We start with a small helical protein of 66 residues, modelled against the ribosomal silencing factor RsfS from Gammaproteobacteria, a protein known for binding the large ribosomal subunit and keeping the two subunits apart. The poses and the verdicts on binding are all computed, none measured, so whether any of these designs really binds is unknown.

The target, possibly one domain of the full protein, reads: MTKLLTAAELKDLALASIEELKAQDITVLDVRGKASFTDFMIVASGTSDRHLKAMSNQIHIDAKAAGNPPLSTEGEDTRNWILVDLGDVIVHLMRPEVREMYEIEKLWRIGGNMRTSNHSA

The starting binder reads: MNERLAALLEEMEDGGEIRLAFTALAMARVLEKRAIRSGDPAEFDRKADRLVDRIEEYREEQRRAQ

Structure prediction before any mutation:
Amino acid sequence: MTKLLTAAELKDLALASIEELKAQDITVLDVRGKASFTDFMIVASGTSDRHLKAMSNQIHIDAKAAGNPPLSTEGEDTRNWILVDLGDVIVHLMRPEVREMYEIEKLWRIGGNMRTSNHSA
Amino acid sequence: MNERLAALLEEMEDGGEIRLAFTALAMARVLEKRAIRSGDPAEFDRKADRLVDRIEEYREEQRRAQ
């Protein structure tokens, strides 16, 4: 009997997929408490549109083989920002300049993890 | 498209928050595909409402941070 992976197992599977392809600057966000539709987001950078697509494809292959095929993928036609929805995990594959521009990590962070708590705030 | 989200996207674009609007749209497409896959069209509206709630909270946080 094949069942969907737990959120943590999906997270580890997606991490392994993109690490195999040498994803850059991988950040994992625990978004329980800020997002109602997923548990973790992974944000990672790639060096080219082909690199982003390759990582997306690897996630698809690995997740399907584990019995948890992705629910959807967005952005493959632009390849500057590919978003792979695994359900309890959403993976953001981005060029570095796009990643800085759209501030995904700030939008979904928990609390004031920008280290502003020791300022005049 | 969810009417609250559409109105928010227009407001953000008019106010120069283009990157946040694009982020919101990317997430909205994910939520829409989930709703189609699950056969529950109300799921999109519920999750889009939650997305709007979070984006407006983030916009307020940004205004306070200048």

The binder lays two helices, its second and third, across the target. On helix 2, R19 sits over target residues M101 and Y102 and hydrogen-bonds to the backbone of M101. F22 and T23 rest against W81, with F22 also touching Y102 and T23 touching I104. Further along, M27 and L31 meet F37, V30 meets L83 and D85, and K33 forms a salt bridge with E74. R34 does several jobs at once: a salt bridge with D85 and hydrogen bonds to the backbone of F37 and G87. R37 lies against L71. On helix 3, K47 and R50 cover F37 and S36, L51 meets W108, and Y58 meets K106 and L107. R54 touches L107 and W108 but also sits close to K34, a like charge.

The first variant is F22D, a single swap on helix 2. It is predicted to be advantageous, and it becomes the running best. In the old design, the binder's F22 lies against W81 and Y102, ring against ring. D22 gives up W81 but stays on Y102 and adds a hydrogen bond to it. A likely reason is that Y102 carries a hydroxyl group, so a small polar partner can satisfy it in a way phenylalanine cannot.

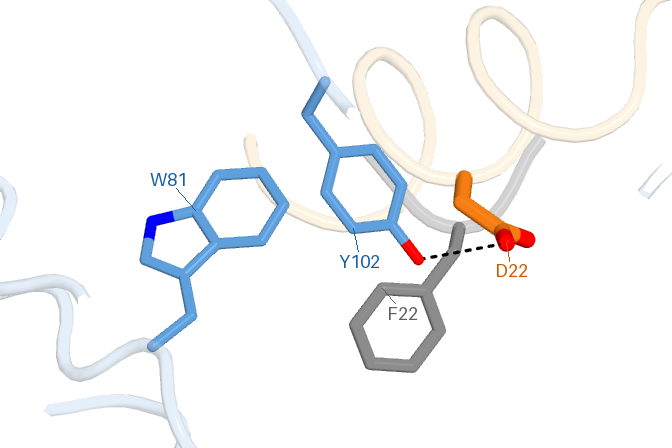
F22D on the binder, old side chain gray and new one orange, beside target residues W81 and Y102 in blue. Dashes in these pictures mark polar contacts in a single prediction; the discussion ignores those that don't recur across predictions.

Now R34K/L51N, one swap on each helix, made on the D22 design. This one is far less likely to bind, by the model, and the D22 design stays in place. K34 keeps the salt bridge with D85 and the hydrogen bonds to the backbone of F37 and G87, but it loses the arginine's contact with L71 and its packing against G87. On helix 3, L51 leaves W108, and N51 hydrogen-bonds to S36 instead. The whole pose also shifts, so neither swap can be singled out. One reasonable inference is that lysine keeps the charge of arginine but not its broad, flat end group, and so covers less of the target.

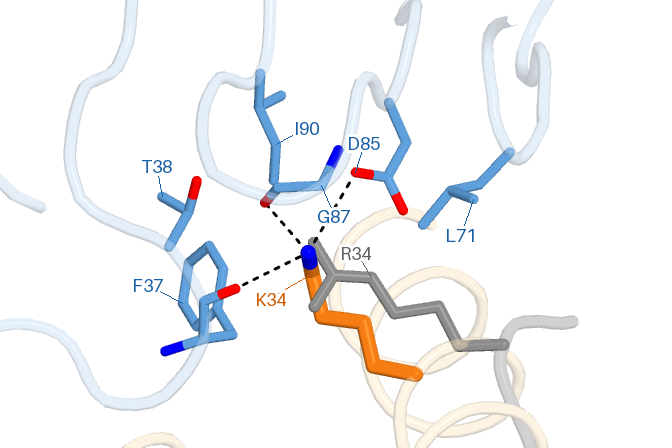
R34K on the binder, with target residues F37, L71, D85 and G87 among those drawn.

The next variant carries four swaps, R37E/K47Y/R50Q/R54F. Predicted binding is reduced, and the running best is unchanged. R37 had been hydrogen-bonded to the backbone of L71, and E37 has almost no contact there. Y47 stays on F37, as the lysine did, while Q50 gains a hydrogen bond to S36. F54 still covers K34, L107 and W108, but the arginine's hydrogen bonds to the backbone of L107 and R109 are gone. Losing those polar links at 37 and 54 may be what costs the design, though four swaps at once leave the blame shared.

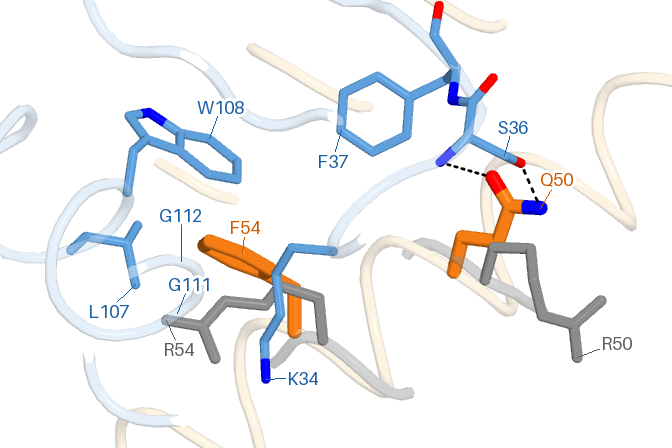
R54F and R50Q on the binder, near target residues K34, S36, L107 and W108.

I18P/R54I comes next, on the D22 design again. It is predicted to be beneficial and becomes the running best. Position 18, on helix 2, touches nothing on the target before or after the swap. At 54, the same arginine gives way to isoleucine, which rests on K34 and W108 and lets go of L107 and of both backbone hydrogen bonds. Elsewhere M27 picks up I90 and W108, and R50 now hydrogen-bonds to the backbone of K34. The gain may come from removing a positive charge that sat close to K34, which is also positive, but I18P came along and could have contributed.

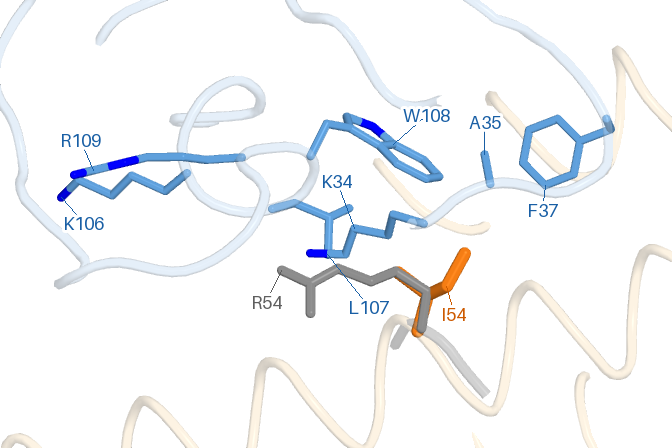
R54I on the binder, with target residues K34, L107 and W108 among those drawn.

With P18 and I54 in place, the following variant is R50Y alone. It is predicted to be strongly damaging, so the running best holds. R50 hydrogen-bonds to the backbone of K34; Y50 loses that bond and simply lies against S36. Nearby, K47 gains a hydrogen bond to S36, while I54 loses K34 and M27 loses I90. The inference is that this polar patch, with exposed backbone and a serine, gains little from a bulky aromatic ring that makes no hydrogen bond.

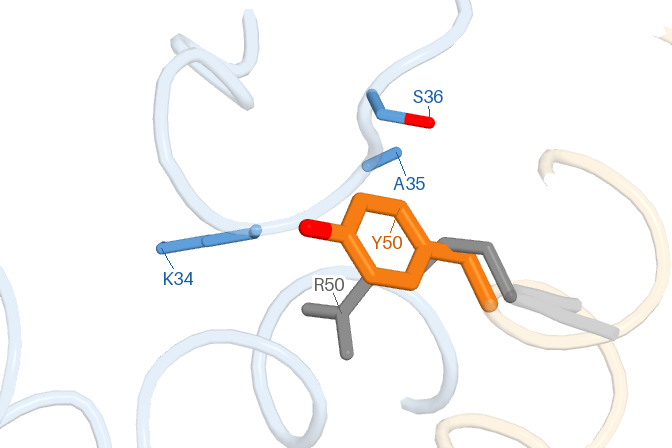
R50Y on the binder, beside target residues K34, A35 and S36.

R19E/Q62V pairs a charge reversal on helix 2 with a swap far along helix 3. The model makes it less likely to bind, and it is set aside. E19 touches M101 and Y102 just as R19 does, and position 62 reaches nothing on the target with either residue. Small contacts slip elsewhere, A26 from W81 and M27 from I90, while Y58 gains I110. The contacts at the two swapped positions don't explain the drop.

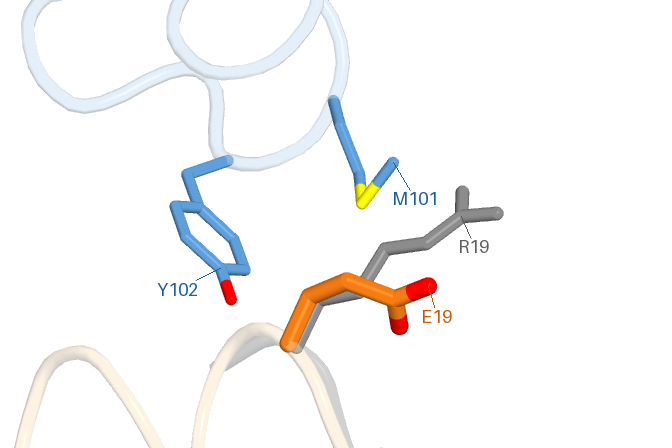
R19E on the binder, beside target residues M101 and Y102.

Lysine returns to position 34 in R34K/Q62R, this time with a different companion. It is predicted to be highly deleterious, and the running best stays. As before, K34 keeps its salt bridge with D85 and its hydrogen bonds to the backbone of F37 and G87, and as before it loses L71 and its packing on G87. R62 only grazes E103, and Y58 gains a hydrogen bond to that same glutamate. The lysine has now appeared in two large losses with different partners, which fits the idea that the breadth of arginine matters here as well as its charge. Still, neither variant tests it alone.

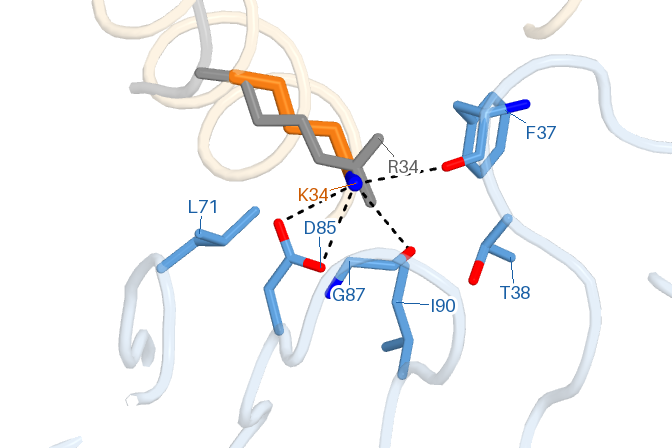
R34K on the binder, with target residues F37, L71, D85 and G87 among those drawn.

T23F is a single swap in the middle of helix 2. Predicted binding is greatly reduced, and the design without it carries on. F23 keeps the threonine's contacts with W81 and I104 and adds L107 and W108, so on its own account it looks richer. But M27 loses both I90 and W108, and K33 loses S72. A fair inference is that the ring is too large for this spot and costs its neighbors their places.

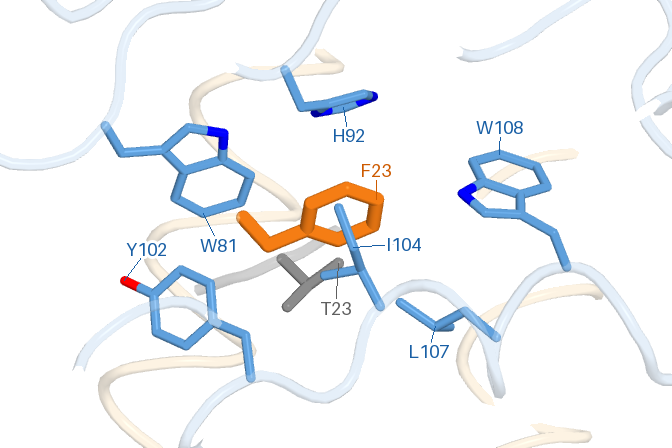
T23F on the binder, with target residues W81, I104, L107 and W108 among those drawn.

Q62Y is another single swap, this one late in helix 3. It is predicted to be damaging, and the running best stands. Neither the glutamine nor the tyrosine makes a lasting contact with the target, and no other contact changes. Nothing at the interface explains this result.

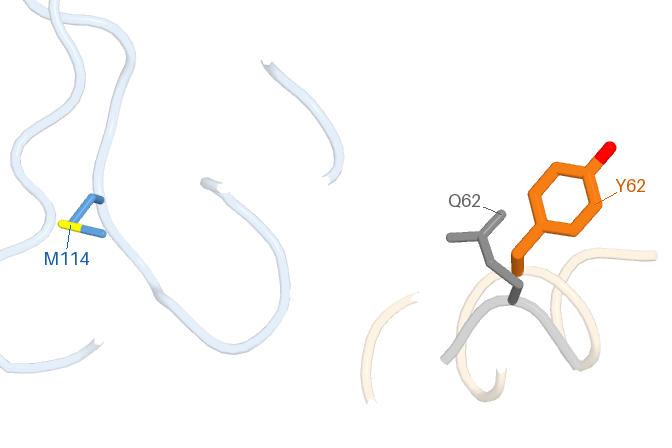
Q62Y on the binder, with target residue M114 drawn.

V30P swaps one residue that faces D85 from helix 2. The model makes it less likely to bind, so V30 remains. P30 touches E74, L83 and D85, more of the target than the valine did. Meanwhile M27 loses I90 and L51 loses W108. Proline cannot donate the usual backbone hydrogen bond inside a helix, so the likely cost is to the helix itself rather than to the contacts at 30.

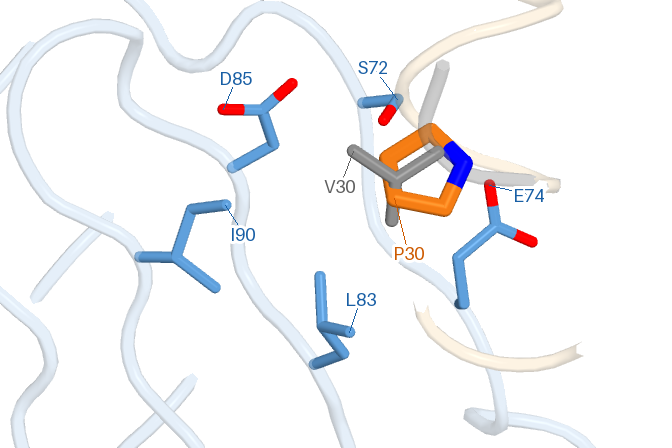
V30P on the binder, with target residues E74, L83 and D85 among those drawn.

The next variant brings R19P/D22Y/S38A/Q62E together. It is predicted to be severely damaging and goes no further. P19 holds on to Y102 but drops M101. Y22 regains W81 and stays on Y102, much as the original phenylalanine did, but loses the aspartate's hydrogen bond to Y102. A38 touches nothing, like the serine before it, and E62 only brushes K106. The lost hydrogen bond at 22 may be part of the cost, but the four swaps can't be separated.

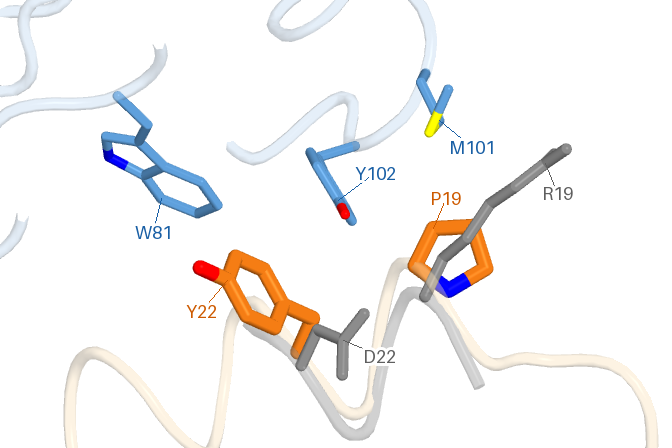
D22Y and R19P on the binder, beside target residues W81, M101 and Y102.

D22N/R29K/L31I/R50E is a gentler-looking set, with similar shapes at three of its four positions. Even so, predicted binding is reduced, and the running best is kept. N22 holds the hydrogen bond to Y102, K29 sits more firmly on E74 than R29 did, and I31 stays on F37. E50 gives up the backbone of K34 but hydrogen-bonds to S36, both side chain and backbone, and touches A35 and F37. By count of partners the interface looks fuller, so the contacts don't explain the drop.

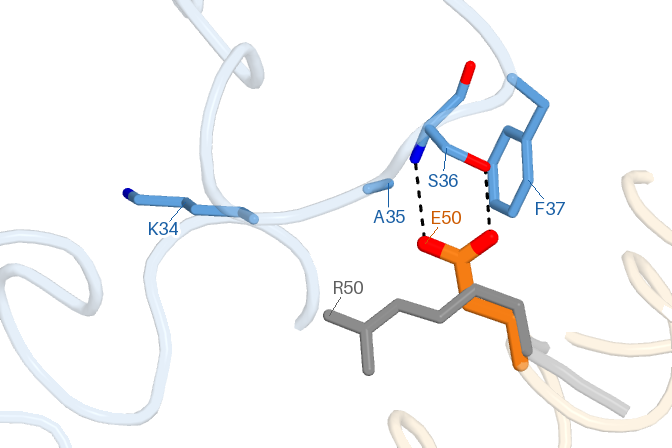
R50E on the binder, beside target residues K34, A35, S36 and F37.

Another four-swap variant is R19W/V30H/R37I/Q62M. It is far less likely to bind, by the model, and is dropped. W19 spreads over W81, M94, Y102 and I104, and H30 hydrogen-bonds to D85 and to the backbone of F37. Yet I37 loses the arginine's hydrogen bond to the backbone of L71, along with all lasting contact, and D22 lets go of Y102. M62 hardly meets M101. The pose shifts as a whole, so no swap can be blamed alone; one plausible factor is that isoleucine has no polar group with which to replace the bond at 37.

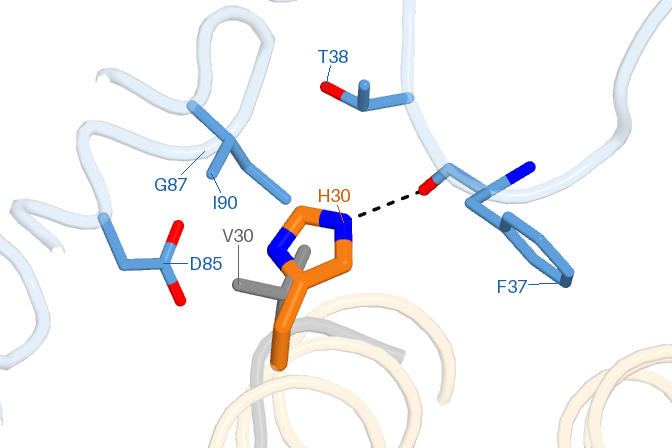
V30H on the binder, the old binder laid onto the new pose, with target residues F37, D85, G87 and I90 among those drawn.

R19L/T23N/K33H/Q62I also changes four positions. It is predicted to be neutral, about level with the running best, which therefore stays. L19 keeps M101 and Y102. N23 leaves W81 and I104 for Y102 and L107, with a hydrogen bond to the backbone of Y102. H33 trades the lysine's salt bridge with E74 for a hydrogen bond to it, and I62 touches nothing. The likeliest reading is that gains and losses roughly cancel.

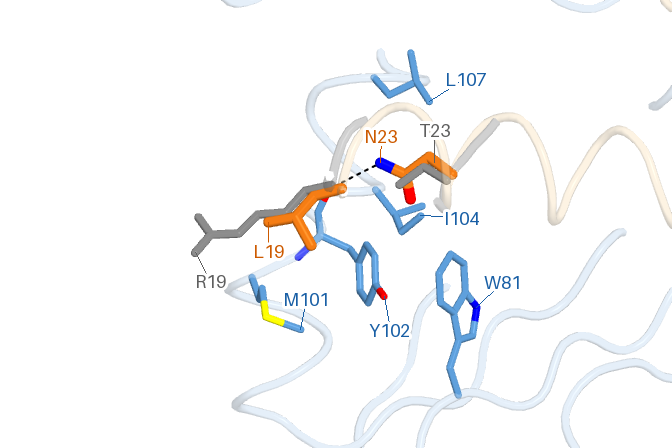
T23N and R19L on the binder, with target residues W81, M101, Y102 and I104 among those drawn.

T23I/A26V/R50N/E57D puts two nonpolar swaps on helix 2 and two polar ones on helix 3. It is predicted to be advantageous and becomes the running best. I23 keeps W81 and I104 and adds Y102, while V26 stays on W81. N50 keeps the hydrogen bond to the backbone of K34 and adds others to S36, side chain and backbone. D57, like E57, touches nothing. M27 loses I90 and L51 loses W108, but R29 gains a salt bridge with E74. The gain probably reflects modest nonpolar bulk near W81 together with a small polar group near S36, though the set can't say how much each adds.

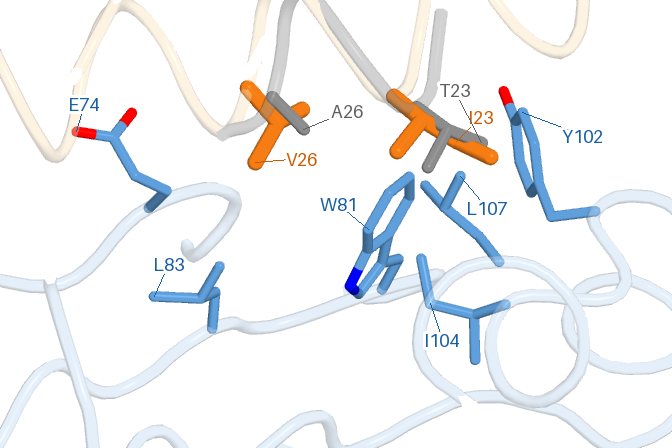
T23I and A26V on the binder, with target residues W81, Y102 and I104 among those drawn.

On that design comes R19Y/L31K/R34G/D57Q. It is predicted to be highly damaging, and the running best is untouched. Y19 keeps M101 and Y102 but loses a hydrogen bond to the backbone of Y102. K31 stays on F37 and forms its own salt bridge with D85. G34, with no side chain, loses the arginine's salt bridge and both its backbone hydrogen bonds. Q57 reaches I110. The new lysine probably can't stand in for all that R34 did, although the other swaps may add to the loss.

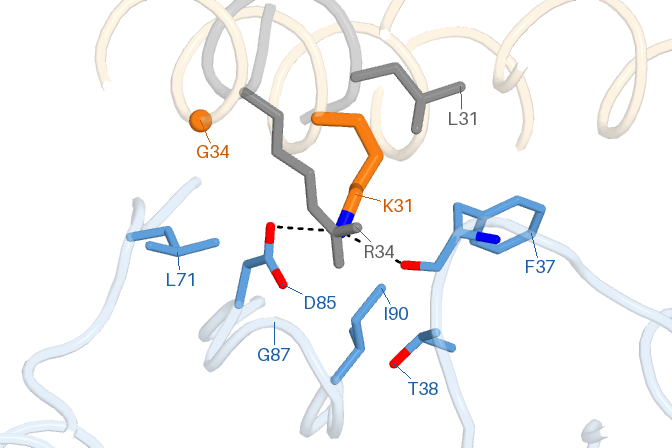
R34G and L31K on the binder, with target residues F37, L71, D85 and G87 among those drawn.

That leaves the T23I/A26V/R50N/E57D variant as the overall best, carrying F22D, I18P and R54I from before. It is predicted to bind far better than the starting design, with a confidently modelled interface.

Its sequence reads: MNERLAALLEEMEDGGEPRLADIALVMARVLEKRAIRSGDPAEFDRKADNLVDIIEDYREEQRRAQ

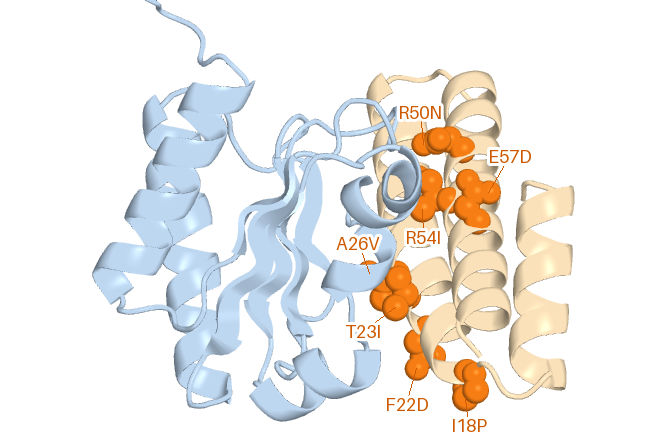
The whole final complex, target pale blue and binder pale orange, with the side chains that differ from the start shown as orange spheres.

So what does this target want, as far as the predictions go? Above all, they favor arginine at 34, where it joins D85, the backbone of F37 and G87, and the surface of L71. Lysine and glycine there each came with large losses, always in company. Arginine at 37 also looks worth keeping for the backbone of L71, since both glutamate and isoleucine appear only in losing sets.

Around W81 and Y102, the predictions favor a small polar residue at 22, where aspartate beat phenylalanine on its own, and a mid-sized nonpolar one at 23, where phenylalanine alone was too much. Near K34 and S36, they favor asparagine at 50, compact and able to hydrogen-bond, and speak against tyrosine. At 54, uncharged isoleucine beside K34 and W108 looks better than arginine, with the doubt that it arrived alongside I18P.

As for what to avoid: proline at 30, inside the helix, and tyrosine at 62, even though that position touches nothing. The broader lesson is that a new side chain can gain contacts of its own and still leave the predicted interface worse off.